User: The target is a SWIM-type domain-containing protein.

Target sequence: MPLPGWKSVSLPAKMIEEIEWIIENRPELGYKTVGSFVTAAVRRMIEQYGPRLEHFNLNENGVMVLDRELKPPPGRILQVYFRPEGVWCEYCESDRCRHVEFALSLPKVQEILRKKGWKVGVS

Starting minibinder: QEEYTAADREYIRQFRELIRRERAIIARRAARMSGEEREAYLRRQARIIAEEIPNFFAFLRRQRQ

Here is the predicted structure of the unmutated complex.
Amino acid sequence: MPLPGWKSVSLPAKMIEEIEWIIENRPELGYKTVGSFVTAAVRRMIEQYGPRLEHFNLNENGVMVLDRELKPPPGRILQVYFRPEGVWCEYCESDRCRHVEFALSLPKVQEILRKKGWKVGVS
Amino acid sequence: QEEYTAADREYIRQFRELIRRERAIIARRAARMSGEEREAYLRRQARIIAEEIPNFFAFLRRQRQ
């Protein structure tokens, strides 16, 4: 059963085995699952070729995100908040927009949420 | 040269507005604290903001390359 907002993709079995080797043998990289490794790699490709997001003023309460794709040009810097019930984008009024996903991709954000005992995932 | 483009100036305006709003939130939260807790909170928040402002301007410099 697909989760809302999720789709699956197949990878070659040998590639998955190589990822599993990296997870087991390179724990300093911080990847715990095949899914988390693949997500990080794809995000790098998306950053290189897709819409570019940047972040500023990362702290215990939130992070600012620049989104050049928002109108009017040159784009917008918007506020993402960290809350006990989850990460929230003030601009989108959403806990599951691309700005929330971007914030959650930052290792420091995940560290902040875990230290506070707050929800790390999408609600 | 360090001249800011029109796009940079708009980003600076937006960044400063968000910082101003953050300081207002900090002040409201601090008003509900007392004594040493309030002072420590304000000092920590000011330090975080002061450390993060250079990161924003470094980003603007990188965009000019």

Reply: All structures and binding effects discussed here are computed predictions, not measurements.

User: The first variant changes binder Gln45 to Arg and Phe56 to Leu. Gln45 hydrogen-bonds to target Glu60, and Phe56 rests against the target's own Phe56. What happens?

Reply: The pair is predicted to destabilize the complex severely. No reliable binding arrangement emerges. Losing the contact between aromatic rings may matter, but either change could be responsible.

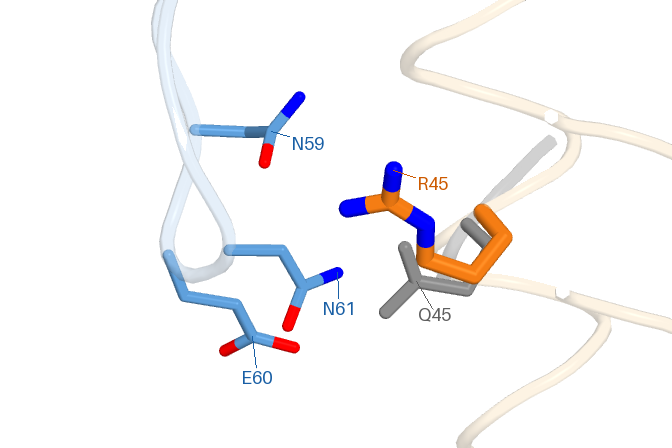
Binder Gln45 to Arg near target Asn59, Glu60 and Asn61, with the old side chain gray, the new one orange and target residues blue. In every panel, a dashed line is a polar contact in that particular model; a bond that most other predictions lack is treated as absent in the text.

User: What about Tyr11 to His with Glu52 to Phe? Tyr11 touches target Leu66 and Pro74, bonding to the latter's backbone; Glu52 hydrogen-bonds to target Asn57's backbone.

Reply: Predicted stability is essentially unchanged, so the starting design stays. The binder repositions, with His11 touching target Pro74 and Ile77 and bonding to Gly75's backbone. Phe52 meets target Asn57, Asn59 and Met64. Gains and losses may cancel.

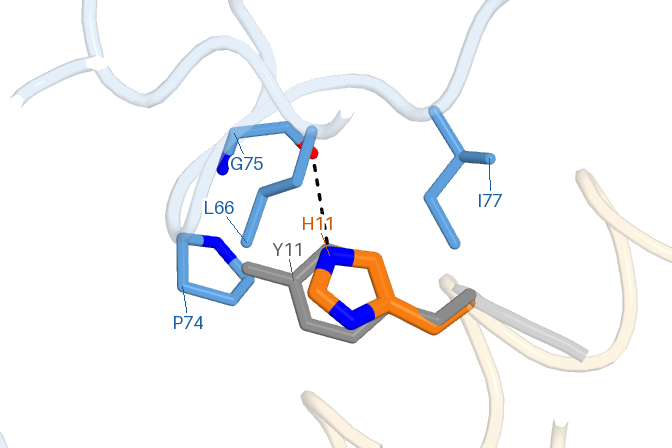
Tyr11 to His beside target Leu66, Pro74, Gly75 and Ile77.

User: And Arg29 to Glu with Glu36 to Ala? Arg29 hydrogen-bonds to target Asn61, while Glu36 has no lasting contact.

Reply: This variant is predicted to destabilize the complex. Neither new residue engages the target, and binder Gln45 loses its bond to target Glu60. Added negative charge near that acidic loop may be unwelcome.

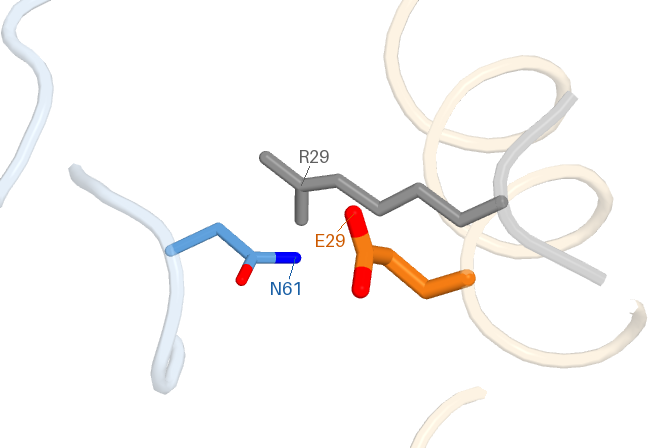
Arg29 to Glu near target Asn61.

User: Next come Tyr11 to Leu and Phe56 to Trp, replacing the rings against target Leu66 and Pro74 and against target Phe56.

Reply: Together they are predicted to destabilize the complex greatly, leaving its geometry uncertain. Tryptophan may be too bulky there, though the pairing prevents a firm conclusion.

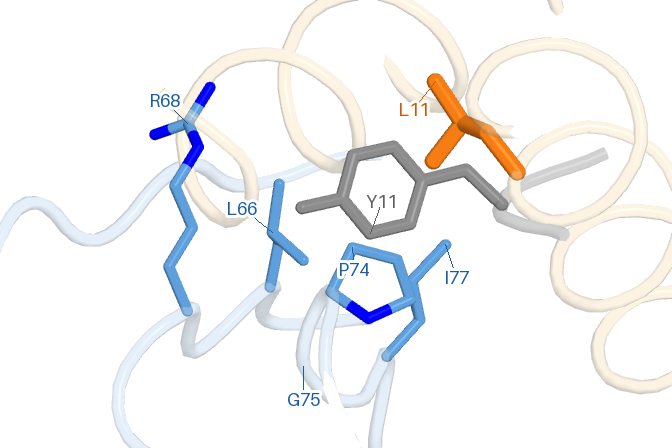
Tyr11 to Leu among target Leu66, Pro74 and Ile77.

User: How do Glu22 to Leu and Phe56 to Ile fare? Glu22 hydrogen-bonds to target Asn57 and Asn59, and Phe56 meets its target namesake.

Reply: The complex is predicted to be strongly destabilized, with no dependable placement of the binder. Leucine's side chain cannot make those bonds, and branched isoleucine may poorly replace a flat ring.

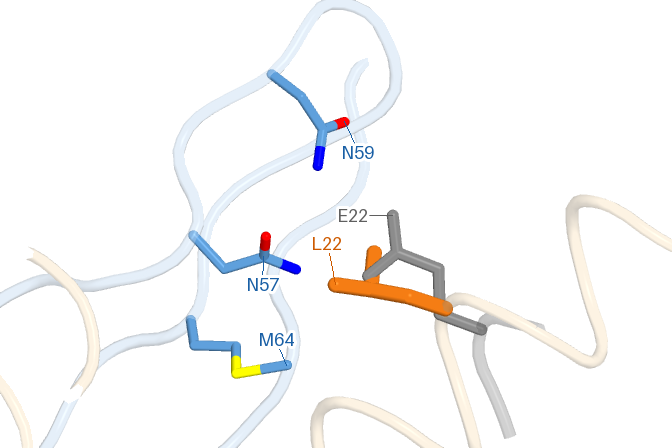
Glu22 to Leu near target Asn57, Asn59 and Met64.

User: Suppose Arg29 to Lys accompanies Arg44 to Tyr. Arg29 bonds to target Asn61, and Arg44 forms a salt bridge with target Glu60.

Reply: Stability is predicted to stay about level, and neither change is kept. Tyr44 hydrogen-bonds to target Glu60, perhaps substituting for the bridge. Lys29 loses the target Asn61 bond, suggesting that charge mattered more than this bond in the glutamate variant.

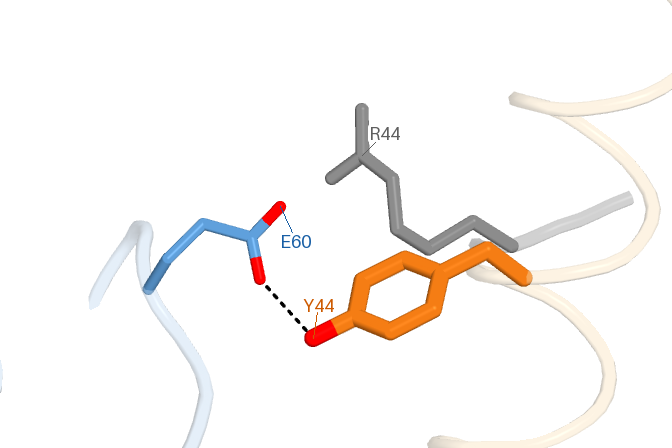
Arg44 to Tyr beside target Glu60.

User: What of Phe15 to Gln and Phe59 to Trp? Phe15 lies against target Met64, and Phe59 against target Glu54, Phe56 and Leu66.

Reply: They are predicted to destabilize the complex sharply. The binder finds no convincing position. A polar amide and a larger ring could each disturb the fit to this largely hydrophobic strand surface.

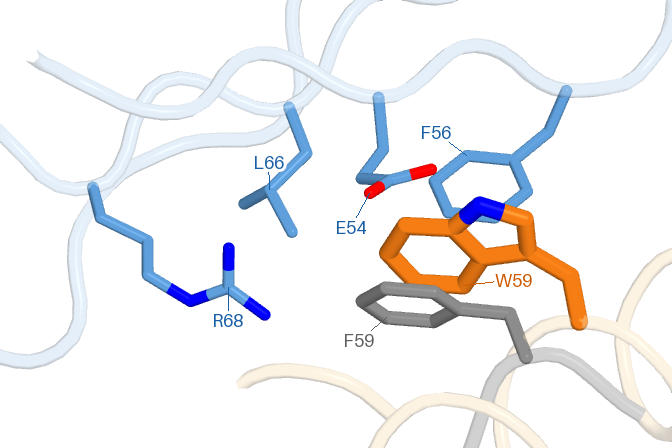
Phe59 to Trp near target Glu54, Phe56, Leu66 and Arg68.

User: Now Gln14 to Met with Phe56 to Trp. Gln14 hydrogen-bonds to the backbone of target Gly75 and Ile77; Phe56 contacts target Phe56.

Reply: This combination is predicted to destabilize the complex badly, and its arrangement is unresolved. Methionine lacks the amide that reaches the target backbone, but Trp56 has now appeared in two strongly unfavorable variants and could suffice.

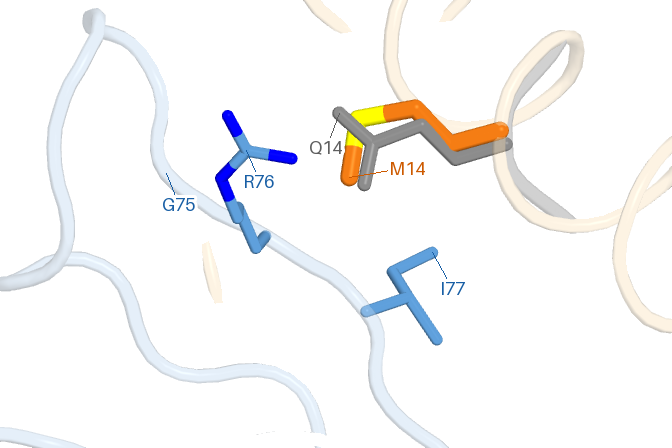
Gln14 to Met beside target Gly75, Arg76 and Ile77.

User: How about Tyr11 to Glu and Gln45 to Tyr? The old residues meet target Leu66 and Pro74, and target Glu60, respectively.

Reply: The changes are predicted to destabilize the complex substantially, with no trustworthy structure to inspect. Placing a charge against nonpolar residues is probably costly, although Tyr45 may contribute.

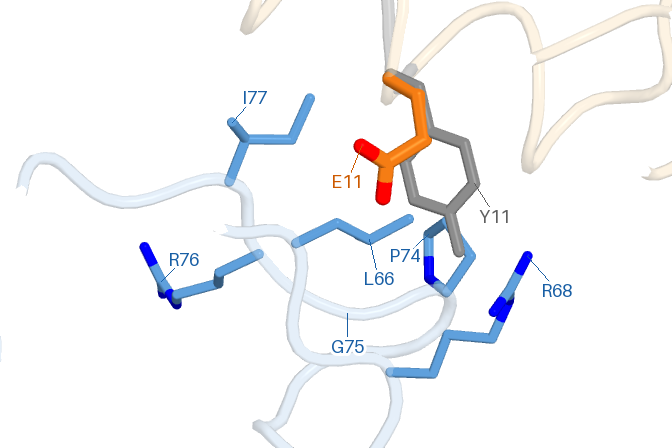
Tyr11 to Glu among target Leu66, Pro74 and Ile77.

User: Consider Leu18 to Trp with Phe59 to Leu. Leu18 touches target Met64, Ile77 and Leu78, while Phe59 covers target Glu54, Phe56 and Leu66.

Reply: A large destabilization of the complex is predicted, and the binder's location becomes unclear. Tryptophan might crowd one site while leucine underfills the other.

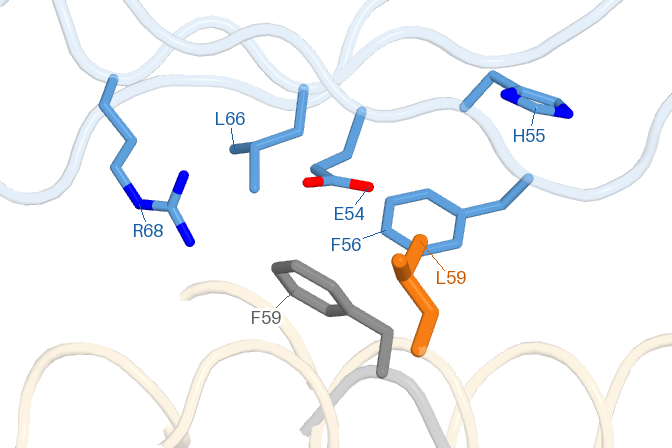
Phe59 to Leu near target Glu54, Phe56 and Leu66.

User: What about Tyr11 to Leu with Glu17 to Gly? Tyr11 sits against target Leu66 and Pro74; Glu17 has no persistent partner.

Reply: This pair is predicted to stabilize the complex and becomes the best design so far. Leu11 nestles against target Leu66, Pro74 and Ile77, while Gly17 stays clear. Nonpolar packing plausibly outweighs tyrosine's lost hydrogen bond, though neither change is isolated. The result also points to Trp56 as the problem in the earlier Leu11 variant.

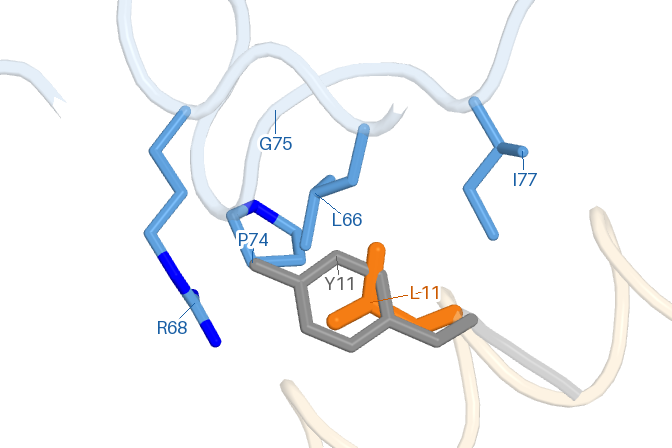
Tyr11 to Leu beside target Leu66, Pro74 and Ile77.

User: From there, what do Arg21 to Met and Phe56 to Lys do? Arg21 forms a salt bridge with target Glu90, and Phe56 now touches target Phe56 and Ile77.

Reply: They are predicted to destabilize the complex heavily. No credible binding mode remains, perhaps because one removes a charge pair and the other puts charge into a hydrophobic patch.

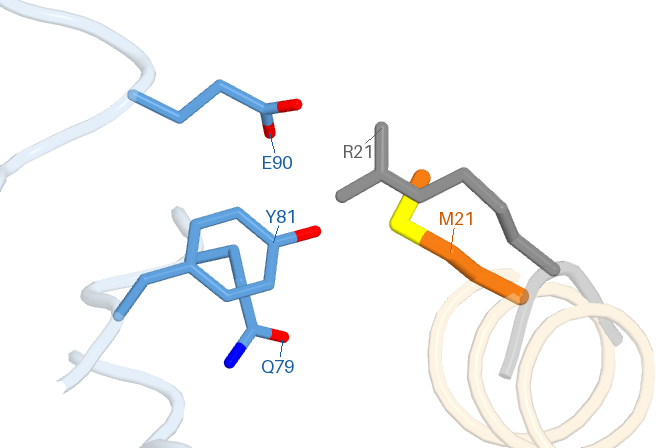
Arg21 to Met near target Gln79, Tyr81 and Glu90.

User: And Glu3 to Asn with Glu52 to Asp? Glu3, in a loop, makes no regular contact; Glu52 bonds to target Asn57's backbone.

Reply: These are predicted to stabilize the complex, and both join the best design so far. Asp52 hydrogen-bonds to target Asn59 and, through its own backbone, to Asn57; Asn3 remains unengaged. The binder resettles, with Phe15 reaching target Phe56 and Glu22 bonding to target Tyr81, while Leu11 leaves target Leu66. The gain may reflect this overall fit.

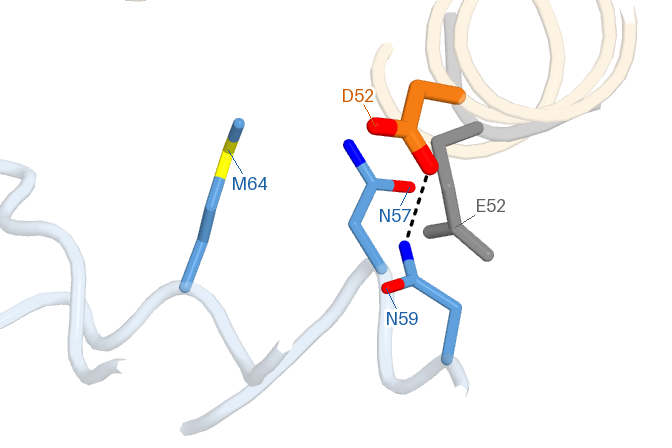
Glu52 to Asp near target Asn57, Asn59 and Met64.

User: Next are Glu22 to Lys and Glu51 to Gln. Glu22 has that bond to target Tyr81, and Glu51 has no firm contact.

Reply: Little change in stability is predicted, so neither is adopted. Lys22 only grazes target Met64, Gln79 and Tyr81, and Gln51 brushes target Asn57. Binder Leu18 gains contact with target Met64 and Gln79, possibly offsetting the lost bond.

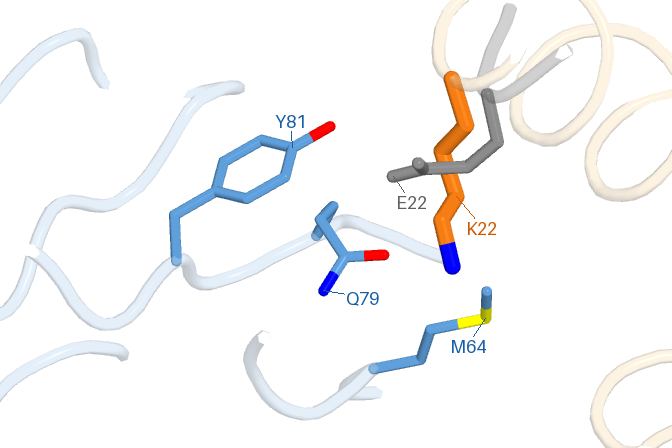
Glu22 to Lys near target Met64, Gln79 and Tyr81.

User: What if Asp52 to Glu comes with Arg61 to Glu? Asp52 bonds to target Asn57 and Asn59, while Arg61 has no consistent partner.

Reply: The complex is predicted to be about as stable, and Asp52 and Arg61 stay. Glu52 makes the same bonds, and Glu61 stays off the target. Either acid seems to fit, so side-chain length alone hardly explains the earlier gain.

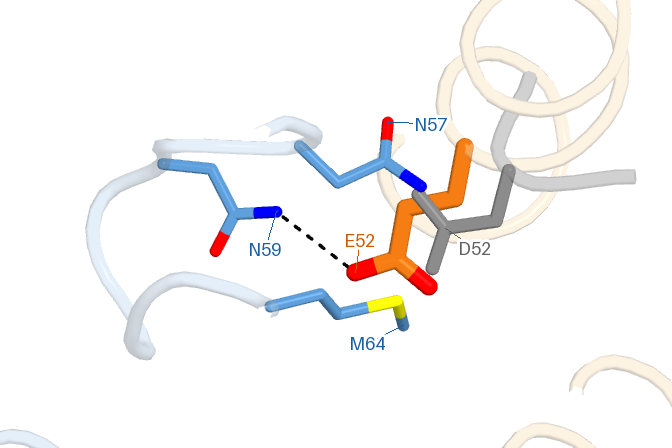
Asp52 to Glu near target Asn57, Asn59 and Met64.

User: How do Phe59 to Ile and Leu60 to His compare? Phe59 covers target Glu54, Phe56 and Leu66; Leu60 has no stable contact.

Reply: They are predicted to destabilize the complex greatly. Neither new residue holds the target, and the binder moves, bringing its Asp8 near the like-charged target Glu47. Losing the ring probably removes an anchor, though His60 may contribute.

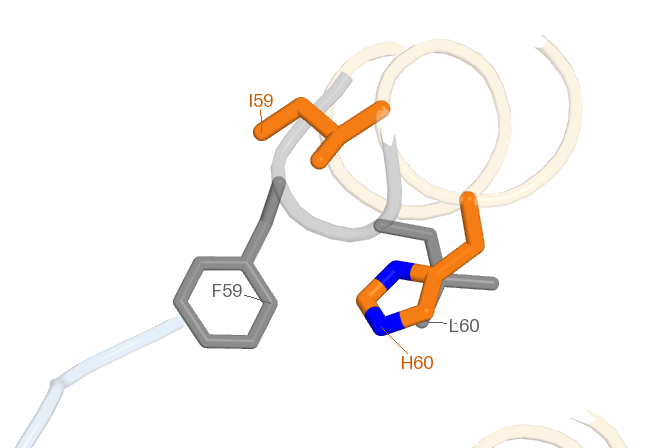
Binder Phe59 to Ile and Leu60 to His.

User: Then there is Gln14 to Leu with Asp52 to Leu. Gln14 bonds to the backbone of target Gly75 and Ile77, and Asp52 to target Asn57 and Asn59.

Reply: This variant is predicted to destabilize the complex severely. In a displaced binder, Leu14 just skims target Gly75, while Leu52 touches target Phe56, Asn57 and Met64. Both sets of hydrogen bonds disappear. Since hydrophobic Phe52 was tolerated earlier, suspicion falls more on losing Gln14.

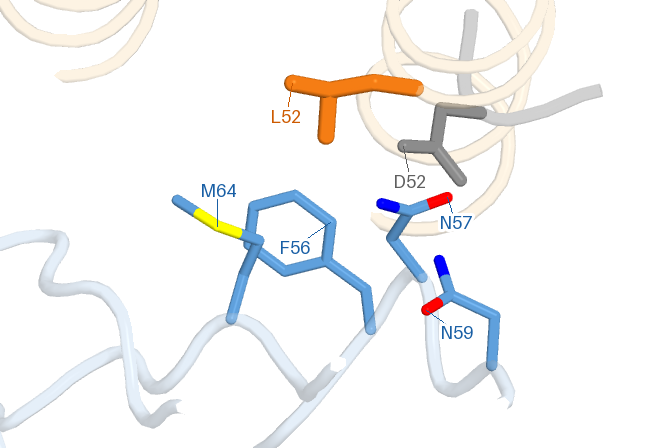
Asp52 to Leu near target Phe56, Asn57, Asn59 and Met64.

User: What about Ala7 to Tyr and Phe56 to Met? Ala7 touches target Pro74, and Phe56 touches target Phe56.

Reply: The pair is predicted to destabilize the complex. Tyr7 reaches target Pro73 and Pro74, and Met56 retains its partner, but binder Gln63 loses a backbone bond to target Arg43. Flexible methionine may only partly replace the ring; the contacts leave the cause unsettled.

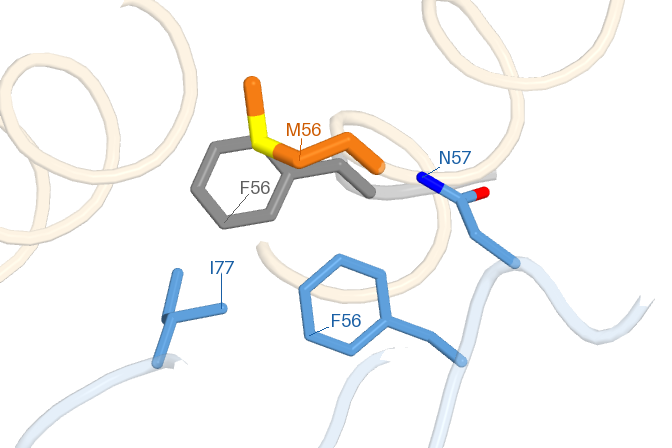
Phe56 to Met near target Phe56, Asn57 and Ile77.

User: And Ile19 to Phe with Asn55 to Tyr? These lightly touch target Met64 and Asn57, respectively.

Reply: The two are predicted to destabilize the complex strongly. Phe19 meets target Met64 and Tyr55 meets target Phe56, but the binder shifts, separating its Phe15 from target Phe56 and its Glu22 from target Tyr81. The added bulk probably displaces better contacts.

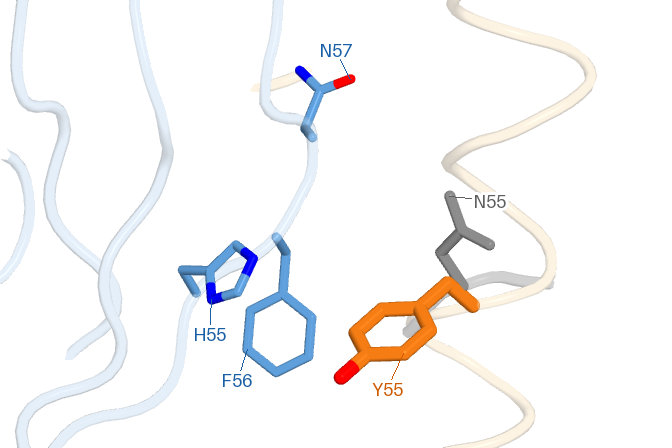
Asn55 to Tyr near target His55, Phe56 and Asn57.

User: Which design is best overall, and what does this target want?

Reply: The best carries Glu3 to Asn, Tyr11 to Leu, Glu17 to Gly and Glu52 to Asp. Its complex is predicted to be far more stable than the starting one, with a confidently modelled interface.

Final sequence: QENYTAADRELIRQFRGLIRRERAIIARRAARMSGEEREAYLRRQARIIAEDIPNFFAFLRRQRQ

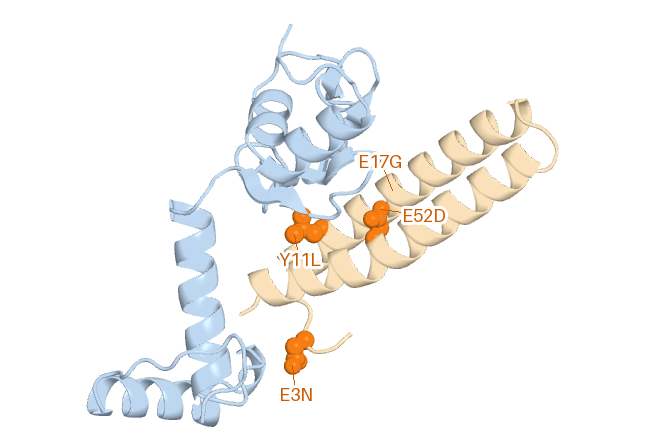
The final complex, with the target pale blue, the binder pale orange and side chains differing from the start as orange spheres.

Because changes came in pairs, individual preferences are inferences. The predictions favor a hydrophobic center, with binder Phe15, Phe56 and Phe59 covering target Phe56, Met64 and Leu66, and binder Leu11 and Leu18 against target Ile77. Every variant replacing one of those phenylalanines is predicted to weaken the complex.

Around that center, they favor Gln14 bonding to the target backbone at Gly75 and Ile77, an acid at binder position 52 for target Asn57 and Asn59, and Arg21 paired with target Glu90. Gln45 is worth retaining, while binder positions 22 and 44 appear more forgiving. The predictions argue against charge at binder positions 11 and 56, an acid at 29, and bulky rings at 18, 19 or 55, where extra contact may cost the overall fit.